# A nanobody against a TrpR-like protein

The starting design was a 123-residue nanobody with no well-defined placement on its target, the TrpR-like protein YerC/YecD from the Patescibacteria group. All structures and binding effects here are model predictions, and experiments might show something different.

Target sequence: MRTSTQKLNPSFKSQLIKTFAQTLLDLEKPQEAEVFLKDFFNDAELETFAKRLAVAYWLKKGRSYENIKRNIKISSATVSTIQNLMEKPGFKLAIKKMEAEEWANVWSQRIRKFVRK

Starting nanobody: QVQLQESGGGLVQPGGSLRLSCAASGDVFEIVVAGWYRQAPGHQRELVAVKIGRRDPIYTESVKGRFTISRDNARKMVYLQMNSLKPEDTAVYYCNAGIALDYDDGDDPYEYWGQGTQVTVSS

The two are predicted to dock like this:
Amino acid sequence: MRTSTQKLNPSFKSQLIKTFAQTLLDLEKPQEAEVFLKDFFNDAELETFAKRLAVAYWLKKGRSYENIKRNIKISSATVSTIQNLMEKPGFKLAIKKMEAEEWANVWSQRIRKFVRK
Amino acid sequence: QVQLQESGGGLVQPGGSLRLSCAASGDVFEIVVAGWYRQAPGHQRELVAVKIGRRDPIYTESVKGRFTISRDNARKMVYLQMNSLKPEDTAVYYCNAGIALDYDDGDDPYEYWGQGTQVTVSS
């Protein structure tokens, strides 16, 4: 979605962004987040954002452009763009959270095996 | 470097309560997994409680309903609230955590152990 040629007042734009961020923070359960994502974004938007996050993560894990392109429909130009964005604090934070969650999943599987026995 | 330091152990009568604390010091970005283990003399170290990410905590059967694990990432603390204590709970309690470090740009969390705190439940 492109923004209008009319620009929002900078203070009001900041307020809108803060409200959106607070709404995201208040989505505490996975089901709430999934419902929000599916209804708030159209399919193209959701796919674009989901791909952006996944590709950033795969690049951080050391996957090559060719490997990434085999697993997902995406251009090399788009992958390169995402790679440049990975240095931004918001991307670094998201990737760090995803790595922590991956590690937590490994722990959960290990603990689940011991407890069920 | 990260270090875990337990506190809050001691001597308590059966039926009493204790709250164990575990402070993570150093370049801690996030405590991803937090756990408490215990070891009685002559026994192997056993899991007491573990909190993994945002998942519900897991407890060994003998402490369910009596013990509550919690984690405070803002303060880099792990807690174990122990209620209705029994002589069988006597052990050294160890804090265990998987910690993501501040200075590591997205490296996997590392596992750390505390030195332990003694809990003794006796009449």

Residues are numbered sequentially along each chain, not by an antibody scheme. Each candidate was made from the incumbent, the best design so far, and compared with it.

## The CDR1 and CDR2 loops

F29L/R55K was predicted to destabilize the complex. It replaced an aromatic ring in CDR1 with a branched side chain and exchanged one positive residue for another in CDR2. Neither design had a reliable pose, so contacts could not explain the result. The starting design remained the incumbent.

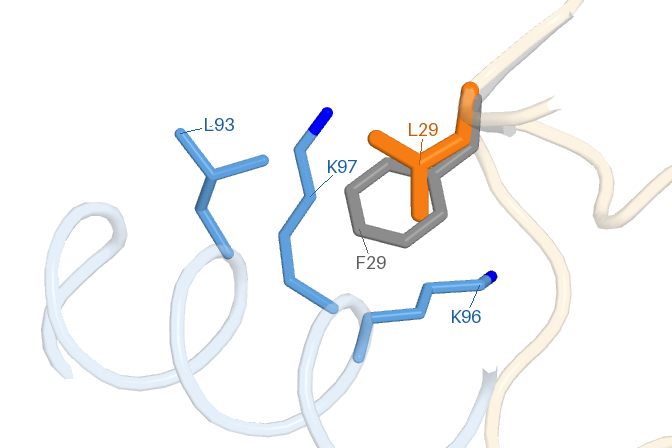
F29L near target Leu93, Lys96 and Lys97 (blue), with the old side chain in gray, the new one in orange and the old binder laid onto the new pose. Only one of the repeated predictions is pictured each time, with dashes for its possible hydrogen bonds; the discussion ignores those that don't recur across predictions.

With F29W/G53R, the modelled interaction got stronger, and both changes were kept. The nanobody now settled onto a helical surface. Its Trp29 lay against target Lys96 and Lys97, while its Arg53 met target Ala100, Glu101 and Ala104, forming a salt bridge with Glu101 despite the like charge of nearby Lys97. Both the broader ring and the charge pair may have helped.

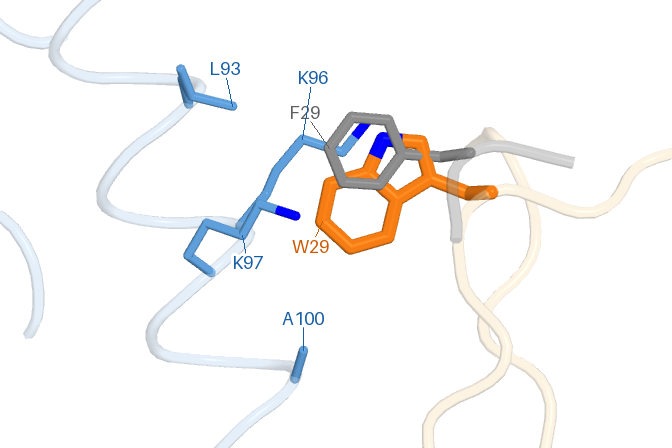
F29W beside target Leu93, Lys96, Lys97 and Ala100.

R53H/E111L made the modelled interaction much weaker and was dropped. The pose became uncertain again. Histidine is shorter than arginine and mostly neutral, so it probably could not replace the salt bridge to target Glu101. In CDR3, binder Glu111 had rested against target Trp107 and paired with Arg110, a charge interaction unavailable to leucine.

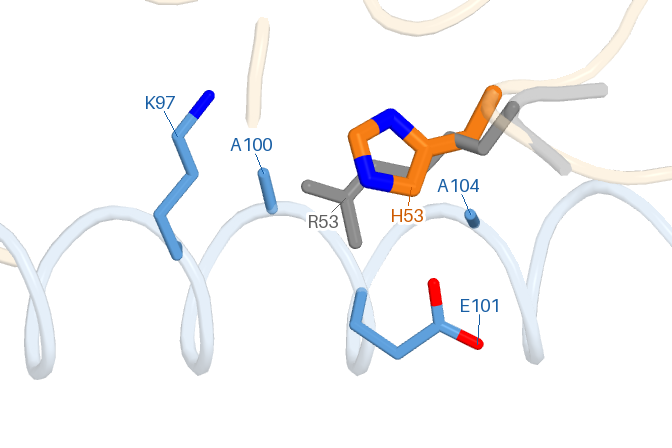
R53H with target Lys97, Ala100, Glu101 and Ala104.

R53H/R55H was predicted to destabilize the complex, leaving the incumbent in place. Binder Arg55 had supplied another salt bridge to target Glu101 and a hydrogen bond to Asn105. With both arginines replaced, no dependable pose emerged, suggesting that positive charge here helped locate CDR2.

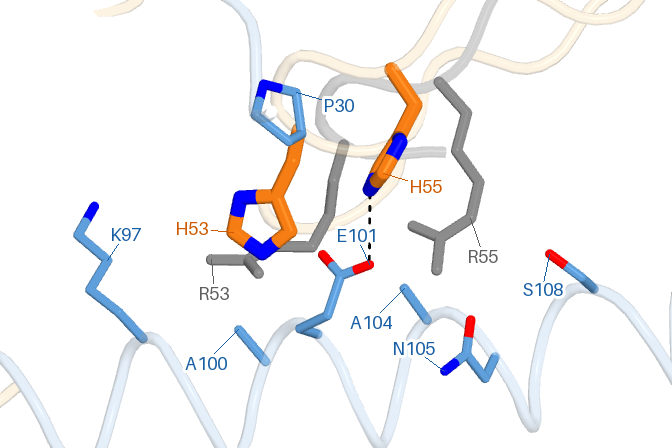
R53H/R55H near target Lys97, Glu101, Ala104 and Asn105.

## Around target Trp103 and Ala104

D105Y/P109L left the modelled interaction about as strong as before and was not adopted. Binder position 105 had no consistent target partner as aspartate or tyrosine. Further along CDR3, leucine lay against target Trp103 just as proline had, so either nonpolar side chain appeared adequate.

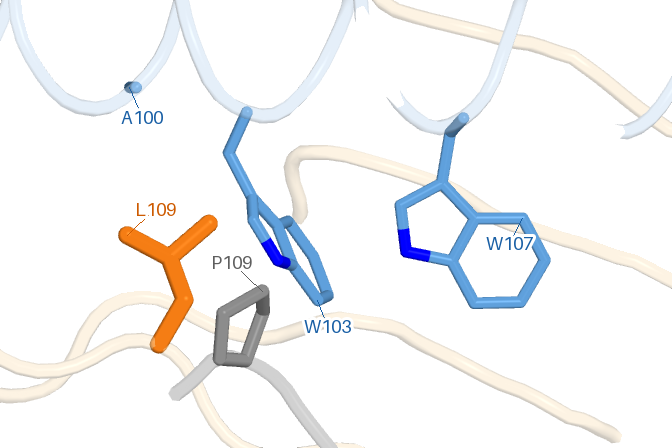
P109L beside target Ala100, Trp103 and Trp107.

A100L/D108E was predicted to stabilize the complex and became the incumbent. Neither original CDR3 residue had made lasting contact. Now binder Leu100 reached target Ala100, while binder Glu108 lay against target Trp103, hydrogen-bonded to Trp107 and formed a salt bridge with Arg110. The backbones of binder Gly106 and Asp107 gained hydrogen bonds to target Trp103, although binder Val32 lost contact with it. Longer side chains plausibly closed a gap, but their separate contributions were unknown.

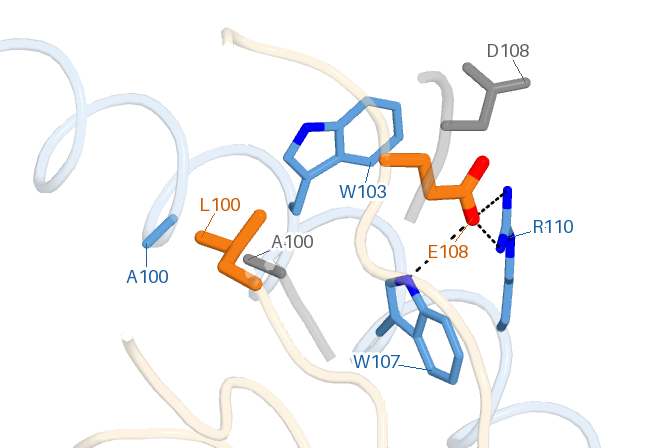
A100L/D108E with target Ala100, Trp103, Trp107 and Arg110.

After V32L/I52F, the modelled interaction became far weaker, and the candidate was discarded. Binder Val32 and Ile52 had both sat against target Ala104, with Ile52 also meeting target Ser108 and Ile111. The candidate could not be placed reliably. The larger side chains may have crowded a close fit against the helix.

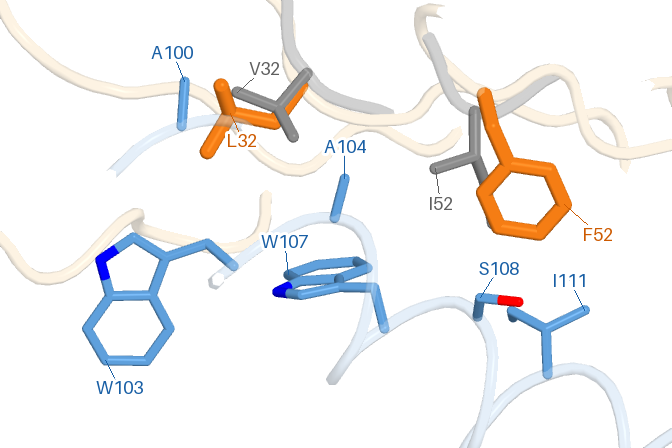
V32L/I52F near target Trp103, Ala104, Ser108 and Ile111.

## Along the target helix, from Leu93 to Val115

E30D/D104V weakened the modelled interaction and was not kept. Binder Glu30 had formed a salt bridge with target Lys97, whereas the shorter aspartate only grazed target Ala100, suggesting that reach mattered as well as charge. In CDR3, Val104 lost the backbone hydrogen bond that aspartate had made to target Lys96. Either loss could have contributed.

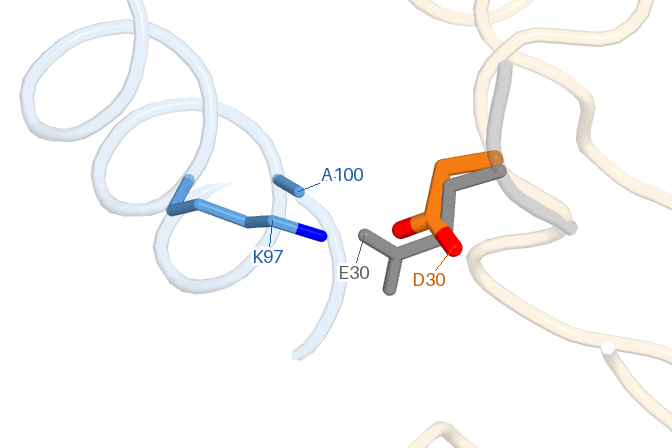
E30D beside target Lys97 and Ala100.

Predicted stability was essentially unchanged by V50I/G98L, so the incumbent stayed. Binder Ile50 met target Ile111 as valine had, and binder Leu98 rested against target Trp107, which glycine had scarcely reached. That gain may have been offset by lost polar contacts in CDR3, including a salt bridge from binder Asp105 to target Lys60.

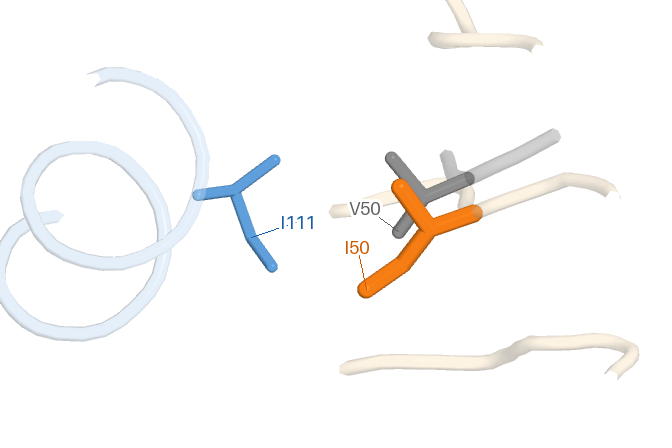
V50I beside target Ile111.

W29F/V32I was predicted neither to stabilize nor to destabilize the complex appreciably, and it was set aside. Binder Phe29 retained contact with target Lys96 and Lys97 and added Leu93. Binder Ile32 extended from target Ala104 to Ala100 and Trp103, but CDR3 lost its salt bridges to target Lys60 and Arg110. In this combination, the smaller aromatic ring seemed sufficient.

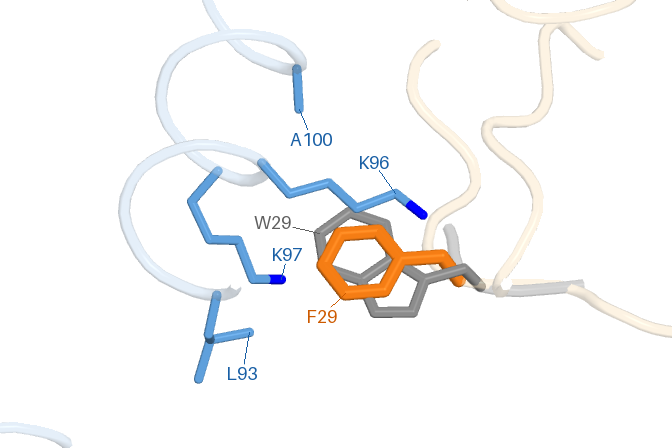
W29F with target Leu93, Lys96, Lys97 and Ala100.

The modelled interaction got weaker with W29E/I58V, which was rejected. Binder Glu29 gained a salt bridge to target Lys97 but gave up the ring's packing against Lys96 and Lys97. In CDR2, Val58 kept contact with target Val115 and added Ile111. Lysine has a long nonpolar stem, and covering it may have mattered more than pairing with its charge, although the change at 29 was not tested alone.

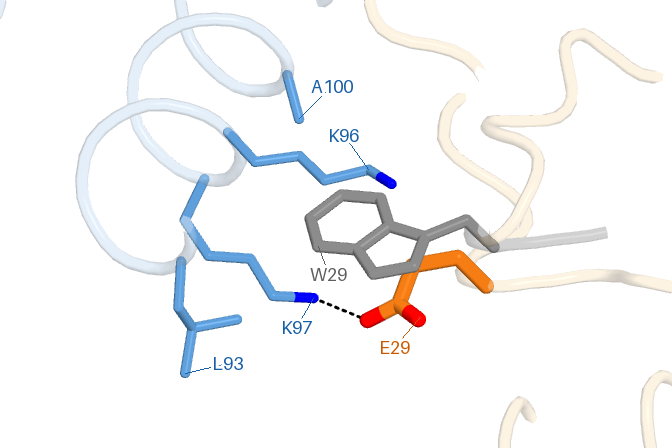
W29E near target Leu93, Lys96, Lys97 and Ala100.

I52V/D107E made little difference to predicted stability and was not carried forward. Binder Val52 still met target Ala104 and Ser108 but no longer reached Ile111, an apparently tolerable loss. Binder residue 107 hydrogen-bonded to target Trp103 through its backbone, which probably explained why a longer side chain preserved the contact.

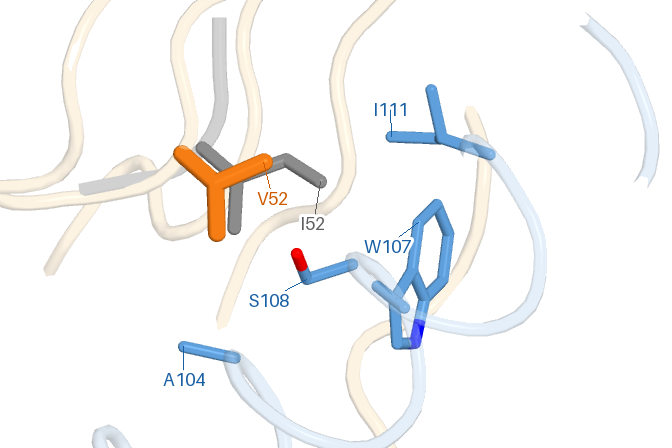
I52V with target Ala104, Trp107, Ser108 and Ile111.

## Around target Glu101, Asn105 and Lys96

R55L/G106K was predicted to destabilize the complex greatly, and the incumbent stood. Binder Arg55 had paired with target Glu101, lain against Ala104 and hydrogen-bonded to Asn105; leucine merely brushed target Ser108. In CDR3, Lys106 lost glycine's backbone hydrogen bonds to target Glu99 and Trp103. Glycine may have allowed a loop shape that lysine disfavored, so both changes were plausible causes.

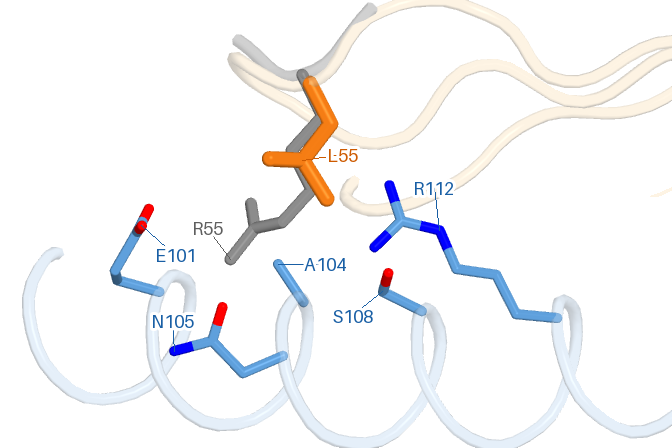
R55L near target Glu101, Ala104, Asn105 and Ser108.

With R55Y/D104F, the modelled interaction got much weaker, and neither change was retained. Binder Tyr55 hydrogen-bonded to target Glu101 and Asn105 but could not form a salt bridge, although binder Arg54 now made one with Glu101. Binder Phe104 exchanged a backbone hydrogen bond to target Lys96 for packing against Pro89 and Lys92. The new contacts apparently did not compensate for those lost.

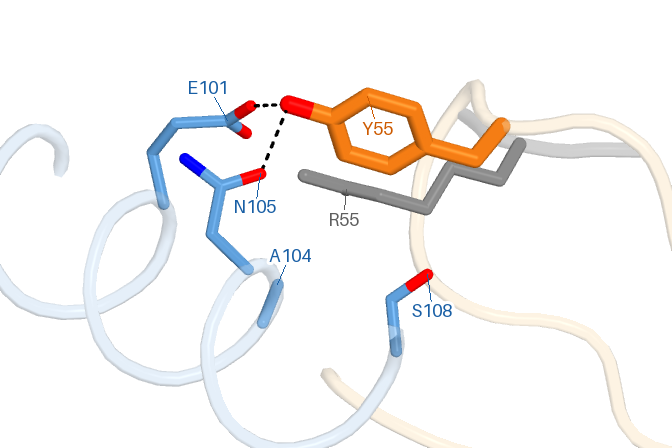
R55Y with target Glu101, Ala104, Asn105 and Ser108.

G98R/D102G strengthened the modelled interaction and became the incumbent. Binder Arg98 lay against target Trp107, while binder Gly102 only skimmed target Lys96, losing aspartate's backbone hydrogen bond. In CDR2, Ile52, Arg55 and Ile58 gained packing against target Trp107, Asn105 and Ile111, respectively. Arginine can sit favorably on an aromatic ring, and glycine may have let CDR3 adjust, but neither effect was isolated. The links from binder Asp105 to target Lys60 and from binder Gly106 to target Trp103 disappeared, suggesting that they were dispensable.

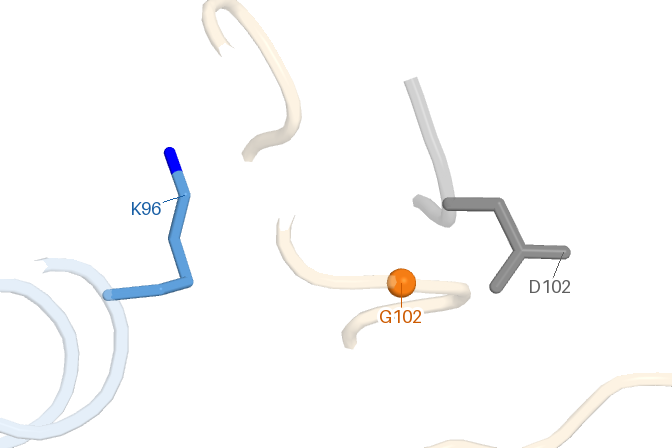
D102G beside target Lys96.

W29R/R55Q was predicted to destabilize the complex severely and was discarded. Binder Trp29 had covered target Leu93, Lys96 and Lys97, whereas arginine hardly reached Lys96, perhaps because like charges repelled. Binder Gln55 hydrogen-bonded to target Asn105, Ser108 and Arg112 but lacked the salt bridge to Glu101. These hydrogen bonds seemed unable to make up for losing both the ring and the charge pair.

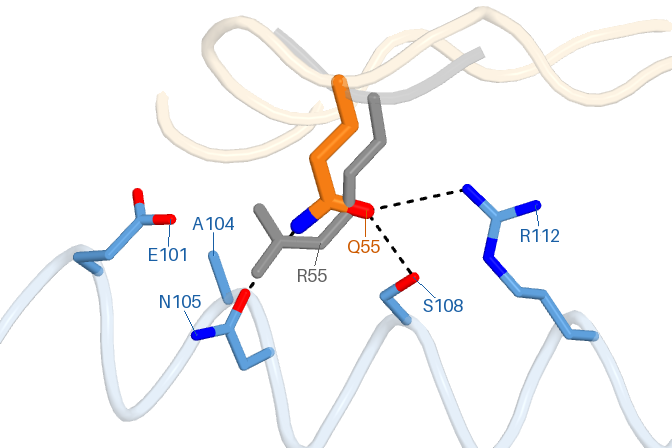
R55Q near target Glu101, Asn105, Ser108 and Arg112.

## The whole interface

The best design overall carried F29W/G53R/G98R/A100L/D102G/D108E. It had a well-defined pose, and its modelled interaction was far stronger than that of the starting design.

Final nanobody: QVQLQESGGGLVQPGGSLRLSCAASGDVWEIVVAGWYRQAPGHQRELVAVKIRRRDPIYTESVKGRFTISRDNARKMVYLQMNSLKPEDTAVYYCNARILLGYDDGDEPYEYWGQGTQVTVSS

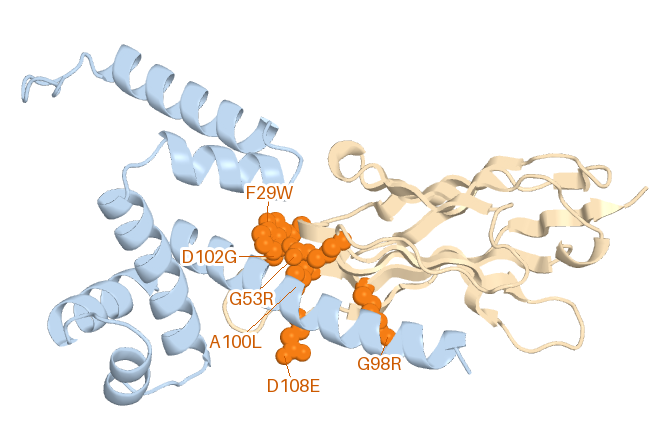
The final complex, with the target in pale blue, the binder in pale orange and the side chains that differ from the start as orange spheres.

The predictions favored a binder that matched the changing chemistry along the target's helical surface. In CDR1, that meant an aromatic ring at 29 over target Leu93, Lys96 and Lys97, and a glutamate at 30 long enough to reach Lys97. In CDR2, it meant arginines at 53 and 55 paired with target Glu101. Modest nonpolar side chains, valine or isoleucine, at binder positions 32, 50, 52 and 58 covered the target from Ala104 to Val115.

In the favored CDR3, Arg98 met target Trp107, while binder Leu100, Glu108 and Pro109 gathered around target Trp103. Binder Tyr103, never varied, lay against target Pro89, Lys92, Leu93 and Lys96, and the backbones of binder Asp104 and Asp107 hydrogen-bonded to that same Lys96.

Because changes came in pairs, preferences at single positions remained inferences. With that caution, the predictions favored avoiding a charged residue at binder position 29, a shorter acid at 30, leucine at 32 together with phenylalanine at 52, replacement of Arg53 or Arg55, and hydrophobic residues at 104.